# Shaping a nanobody against a DUF393 protein

The target is a DUF393 domain-containing protein from Spartinivicinus, possibly just one domain of it. Its site spans strands, loops and a helical patch, mixing charged and nonpolar side chains.

Target sequence: MDKIIIYYDAVCPSCQRDQQWFNHVIDKNKIEWCDINENKEALLKAGINPKEALTSLHIQLADGAIVNDIDAYIALLKLSPWLRVIAWVMNFKMIKHYLHIIYQKSVHERLKKSNRLP

Starting nanobody: QVQLVESGGGLVQAGDSLRLSCAASGRTSSIKAMAWFRQAPGKEREFVAAIRLDNLIKYYADSVRGRFTISKDNAKNTVNLRMNSLKSEDTAIYYCAAIDSSDPDEIKRVDAMNYWGQGTQVTVSS

Computed backbone of the complex, before any changes:
Amino acid sequence: MDKIIIYYDAVCPSCQRDQQWFNHVIDKNKIEWCDINENKEALLKAGINPKEALTSLHIQLADGAIVNDIDAYIALLKLSPWLRVIAWVMNFKMIKHYLHIIYQKSVHERLKKSNRLP
Amino acid sequence: QVQLVESGGGLVQAGDSLRLSCAASGRTSSIKAMAWFRQAPGKEREFVAAIRLDNLIKYYADSVRGRFTISKDNAKNTVNLRMNSLKSEDTAIYYCAAIDSSDPDEIKRVDAMNYWGQGTQVTVSS
Repeated sequence: MDKIIIYYDAVCPSCQRDQQWFNHVIDKNKIEWCDINENKEALLKAGINPKEALTSLHIQLADGAIVNDIDAYIALLKLSPWLRVIAWVMNFKMIKHYLHIIYQKSVHERLKKSNRLP
Repeated sequence: QVQLVESGGGLVQAGDSLRLSCAASGRTSSIKAMAWFRQAPGKEREFVAAIRLDNLIKYYADSVRGRFTISKDNAKNTVNLRMNSLKSEDTAIYYCAAIDSSDPDEIKRVDAMNYWGQGTQVTVSS
């Protein structure tokens, strides 16, 4: 059974909270978590730049495609029947644009505070 | 059948490094992950580290995270465990294991492993 692989930053507290939340709302059998800090070789094999993995969420879909940023969150939310409506709203062009800006600013501030800016 | 052969164990001092190797032979095409487990005297066998062979994703027990590195040799069905900053509590028999599943919940479980090696002793003196 092919799972979606979620490449996340396991040392980041907000990322840990996101992981816990996703584990509660999405069927755990559909997803697999991969800590980017211990899996540089796996990232490179998947075609993911390790520095970019720090700045946006990357996931590998069951068919092998790599999706990042807000599109990754949309794909994860679609795995829950309850949250698909939210995913559909997030996929609107203007809303996605604003979410991307907010997301990137939040990531930048977290990395700055932890001295891990690429 | 699959045969697993461990090597590299021995006696070292605390703070030293040691490298274990596990070579898989036989019908290795069914193996999807390889792992290291260890068993200290009087304790149950516990998970140490694992690597999925298809995508090279690695898993570590909390007690070894940051000190041990599991890797796959590109040329062979060989998996290595580099153990740095060894402590006396790392003293154990280290077992190589293999499983025909890539499920993260199964690759960390002793009772899910399909094949076991004979074990290699690692002793860390203070």

Numbering runs sequentially along each chain, not by an antibody scheme. However believable they seem, all structures and binding effects here are computed, not measured.

Every swap is in the binder, and each candidate is compared with the parent sequence, the best design so far.

## The CDR2 and CDR3 loops

Problem: What do Arg52Glu in CDR2 and Pro104Lys in CDR3 do together?

Solution: Predicted affinity is lower. In the parent, Arg52 forms a salt bridge with target Glu32 and Pro104 rests against it. The candidate has no reliable placement. Glu52 would set acid against acid, a plausible but unisolated cause.

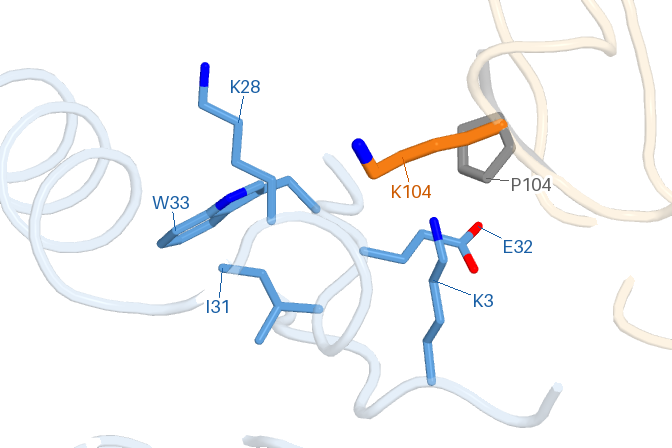
Pro104Lys is overlaid on the parent's pose near target Lys3 and Glu32, with the old side chain gray, the new orange and target residues blue. Here and below, any dashes link polar atoms that lie close in one sampled model; only those that persist from model to model count as bonds in the text.

Problem: How about Lys58Phe in CDR2 with Asn114Asp in CDR3?

Solution: Predicted binding is weaker. Lys58 makes a backbone hydrogen bond to target Asn39, while Asn114 has no lasting contact. The candidate's position is uncertain, and these contacts don't explain the decline.

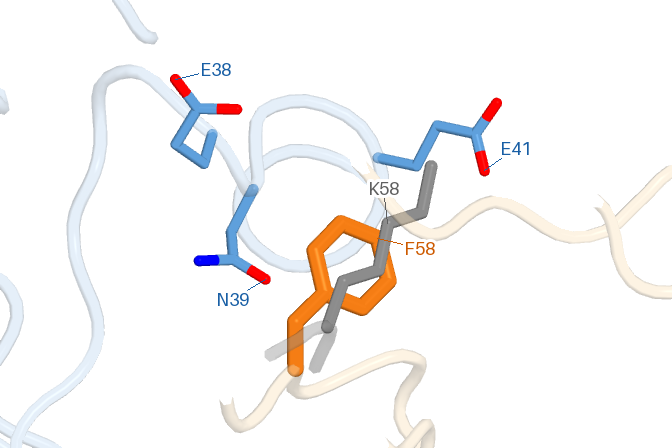
Lys58Phe is shown with target Glu38, Asn39 and Glu41.

Problem: What happens with two aromatic swaps in CDR2, Asp54Phe and Tyr59Trp?

Solution: Predicted affinity is much higher. Asp54 only grazes target Lys45, whereas Phe54 lies against target Met1. Trp59 gives up Tyr59's hydrogen bond and merely brushes target Glu32. Pairing a ring with methionine's nonpolar chain may outweigh that loss. Both swaps enter the parent sequence.

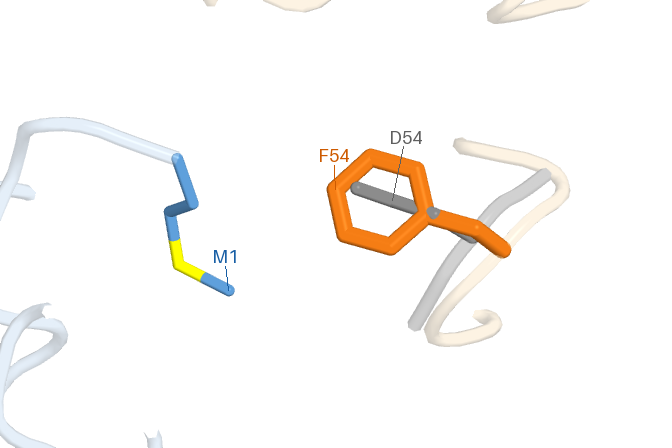
Asp54Phe is shown beside target Met1.

## Facing the strands and the helical patch

Problem: How does Ile57Pro with Lys58Glu fare?

Solution: The pair is expected to reduce affinity sharply. Ile57 nestles against target Ile5 and Cys34, and in this parent Lys58 also forms a salt bridge with target Glu41. No dependable pose emerges. Proline could distort the backbone, and glutamate could repel Glu41.

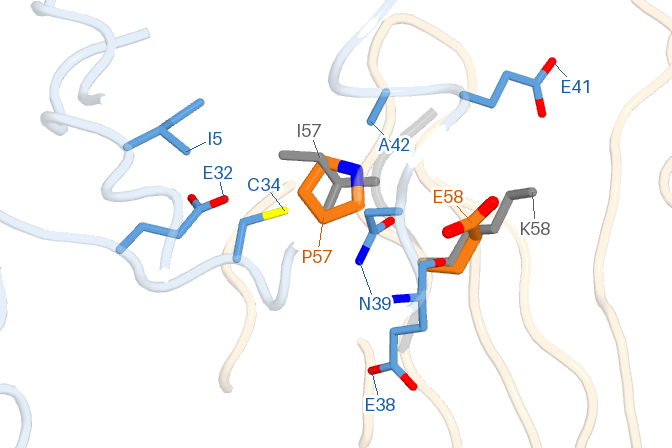
Ile57Pro and Lys58Glu are overlaid on the parent's pose near target Ile5, Cys34, Asn39 and Glu41.

Problem: And Leu56Tyr, Ile57Thr and Asp103Ser together?

Solution: Predicted binding is far weaker, with no settled placement. The swaps alter Leu56's packing against target Glu41 and Lys45, put a hydroxyl into Ile57's nonpolar contact, and remove the charge behind Asp103's salt bridge to target Lys3. Any could be responsible.

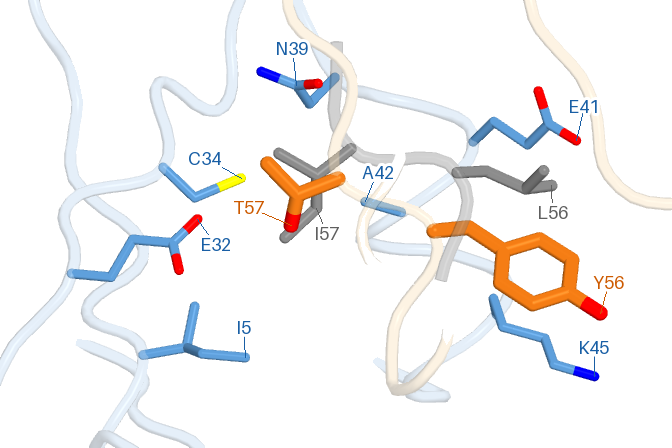
Ile57Thr and Leu56Tyr are shown with target Ile5, Cys34, Glu41 and Lys45.

Problem: What does Leu56Gly do alone?

Solution: Predicted affinity is much lower, and the pose becomes uncertain. Although target Glu41 and Lys45 have charged tips, their stems are hydrocarbon. Leucine probably covers those stems, which glycine cannot do.

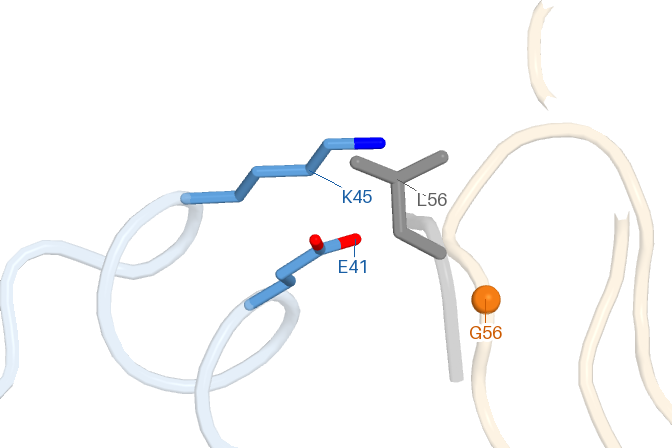
Leu56Gly is shown with target Glu41 and Lys45.

## The Glu32 and Met1 contacts

Problem: What is the effect of Pro104Ala in CDR3?

Solution: This swap is expected to enhance affinity, and it joins the parent sequence. Both proline and alanine sit against target Glu32, so the contacts don't explain the gain. Perhaps alanine lets the loop settle more comfortably.

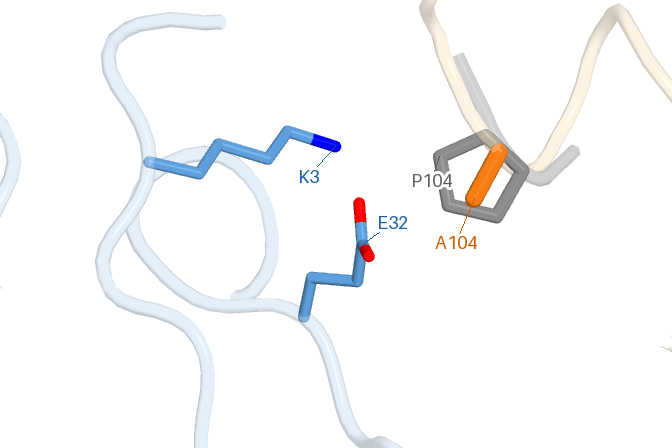
Pro104Ala is shown with target Lys3 and Glu32.

Problem: What if Phe54Asp restores the original residue?

Solution: Predicted binding is much weaker. The ring that meets target Met1 is gone, and the binder cannot be placed reliably. This single swap shows that Phe54 matters in this parent, probably because a small acid is a poor partner for methionine.

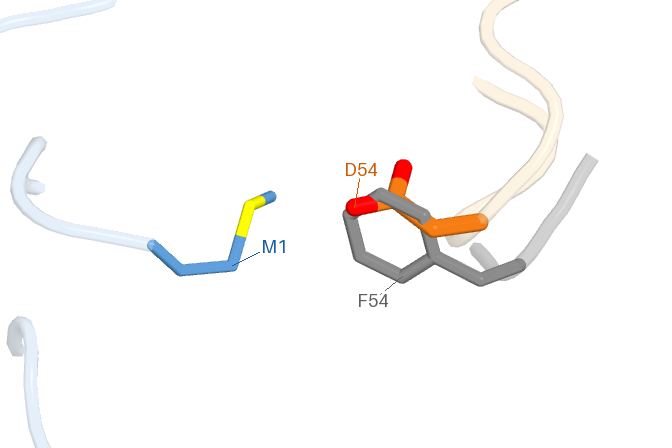
Phe54Asp is shown beside target Met1.

## CDR2 and its neighbours

Problem: How does Leu56Asn compare with the parent?

Solution: Predicted affinity is far lower, without a trustworthy pose. Asparagine is near leucine in size but polar, which suggests that the contact with target Glu41 and Lys45 needs nonpolar surface as well as bulk.

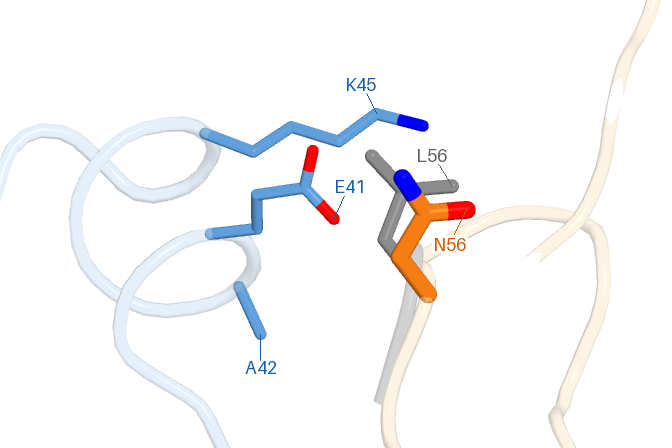
Leu56Asn is shown with target Glu41, Ala42 and Lys45.

Problem: What follows from Asn55Asp, Ile57Gly and Ser102Lys?

Solution: Predicted binding is much weaker, and the binder shifts pose. Position 55 trades light contact with target Ile5, Ala42 and Lys45 for light contact with target Leu61, Val67 and Asp71. Gly57 only skims target Ala65, Ile66 and Val67, and position 102 loses its faint touch on target Met1. Removing isoleucine's bulk may release the loop.

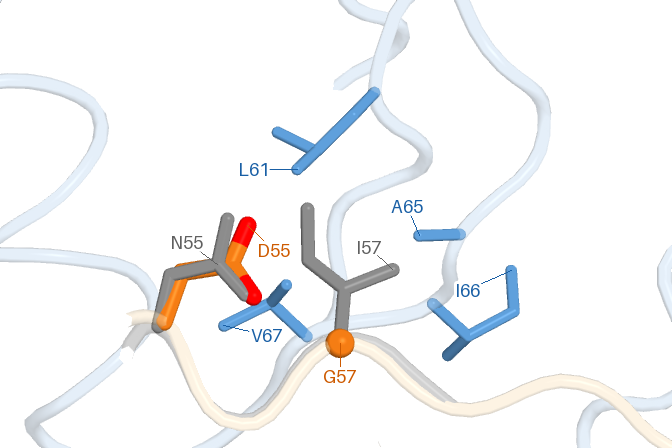
Ile57Gly and Asn55Asp are shown near target Leu61, Ala65, Ile66 and Val67, with the parent overlaid on the new pose.

Problem: Where do Asn55Tyr, Ile57Asp and Asp103Glu lead?

Solution: They are expected to reduce affinity greatly, and the placement is unresolved. Tyr55 adds bulk, Asp57 would bring charge against target Ile5 and Cys34, and Glu103 lengthens the acid that pairs with target Lys3. Their effects cannot be separated.

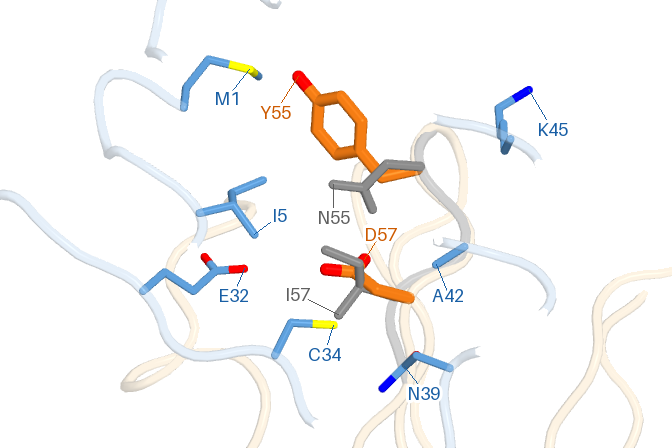
Asn55Tyr and Ile57Asp are overlaid on the parent's pose near target Ile5, Cys34, Ala42 and Lys45.

Problem: What about Arg52Tyr, Phe54Glu and Ser102Asp?

Solution: Predicted affinity is much lower, with no convincing pose. Tyrosine cannot keep Arg52's salt bridge to target Glu32, and an acid again replaces the ring beside target Met1. Ser102 only brushes Met1, so the other two swaps seem likelier causes.

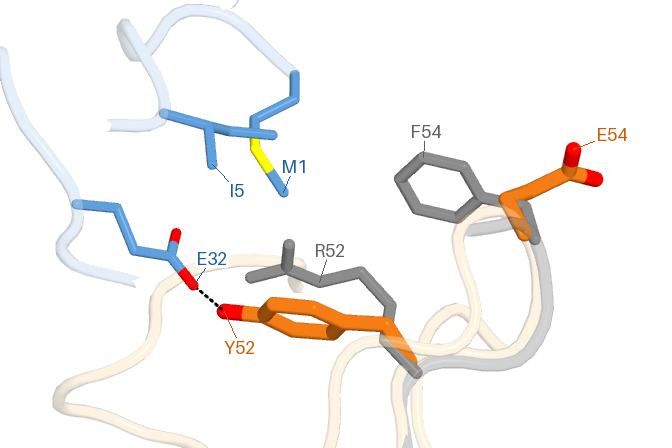
Arg52Tyr and Phe54Glu are shown with target Met1, Ile5 and Glu32.

Problem: What does Arg52His do by itself?

Solution: Predicted binding is far weaker, and the pose is in doubt. Histidine is shorter than arginine and mostly uncharged at neutral pH, so it probably cannot sustain the salt bridge to target Glu32.

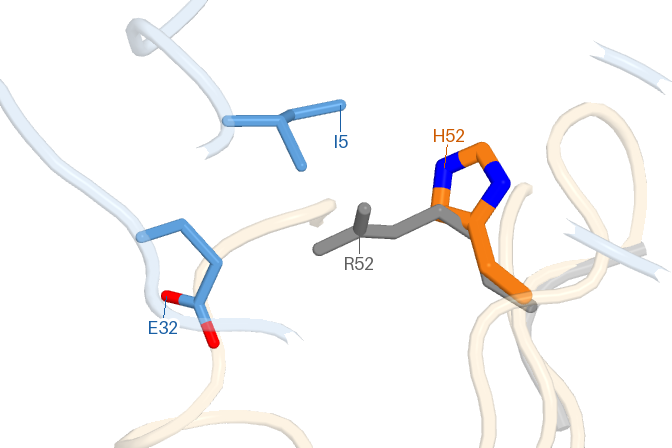
Arg52His is shown with target Ile5 and Glu32.

Problem: How do the larger side chains of Ile57Tyr and Ser102Ile fare?

Solution: The pair is expected to reduce affinity steeply, and no firm placement results. Tyrosine may not fit where Ile57 meets target Ile5 and Cys34, though Ile102, replacing a light contact with target Met1, could also contribute.

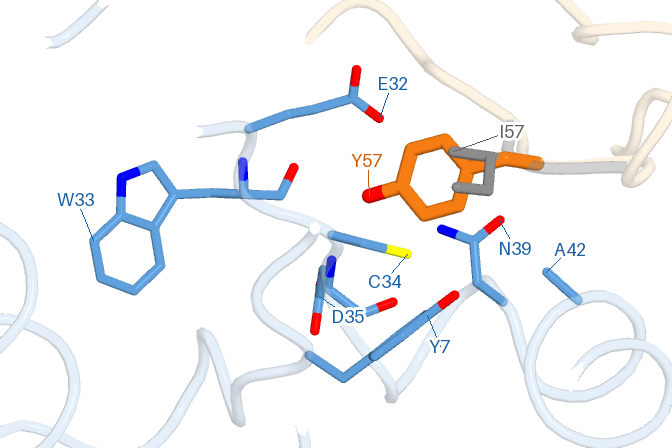
Ile57Tyr is overlaid on the parent's pose near target Tyr7, Glu32 and Cys34.

Problem: What comes of Ser29Phe in CDR1 with Lys58Val and Ser102Asp?

Solution: Predicted affinity is higher, and all three swaps are kept. Val58 retains the backbone hydrogen bond to target Asn39 but loses the salt bridge to target Glu41. Position 29 has no lasting contact before or after, and Asp102 brushes target Met1 as serine does. The contacts don't explain the gain, and no one swap can take credit.

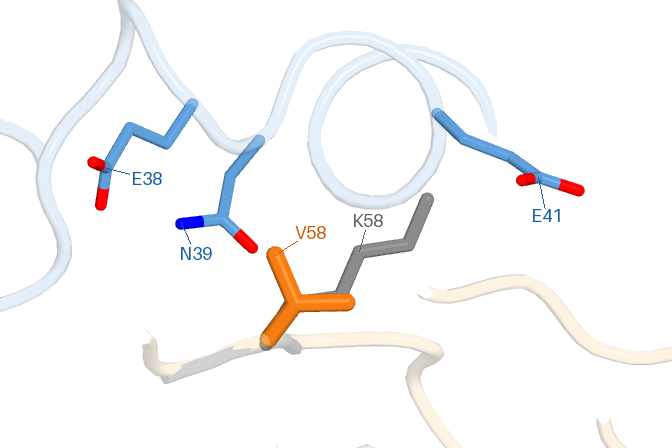
Lys58Val is shown with target Glu38, Asn39 and Glu41.

## The whole interface

The best design carries Ser29Phe, Asp54Phe, Lys58Val, Tyr59Trp, Ser102Asp and Pro104Ala. Its predicted binding is far stronger than the starting nanobody's, and its interface is modelled with confidence.

Final sequence: QVQLVESGGGLVQAGDSLRLSCAASGRTFSIKAMAWFRQAPGKEREFVAAIRLFNLIVWYADSVRGRFTISKDNAKNTVNLRMNSLKSEDTAIYYCAAIDSDDADEIKRVDAMNYWGQGTQVTVSS

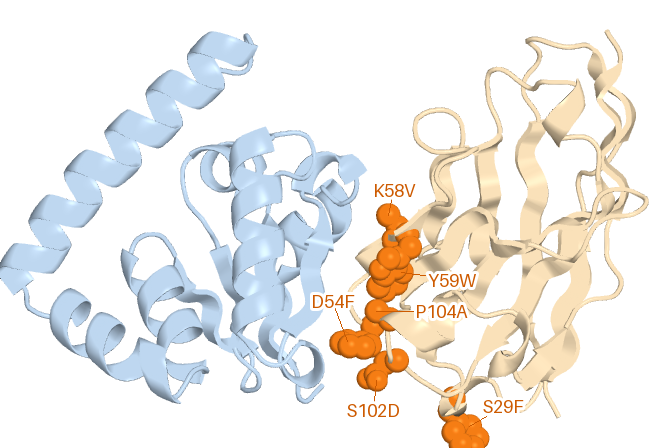
The final complex shows the target in pale blue, the binder in pale orange and side chains that differ from the start as orange spheres.

The predictions favor an interface centred on CDR2. Single swaps support a long, positive Arg52 for target Glu32, an aromatic Phe54 against target Met1, and a nonpolar Leu56 across target Glu41 and Lys45. In CDR3, they prefer Ala104 to proline.

Ile57 appears to suit target Ile5 and Cys34, and Asp103 to suit target Lys3, although both are changed only alongside other swaps. Position 58 bonds to target Asn39 through its backbone and need not be charged. Framework Tyr60 and Arg65 hold target Glu38 by packing and a salt bridge, but go untested.

The predictions argue against removing the positive charge at binder position 52, placing an acid at 54, or shrinking 56 or making it polar. More tentatively, they favor keeping a branched, nonpolar side chain at 57.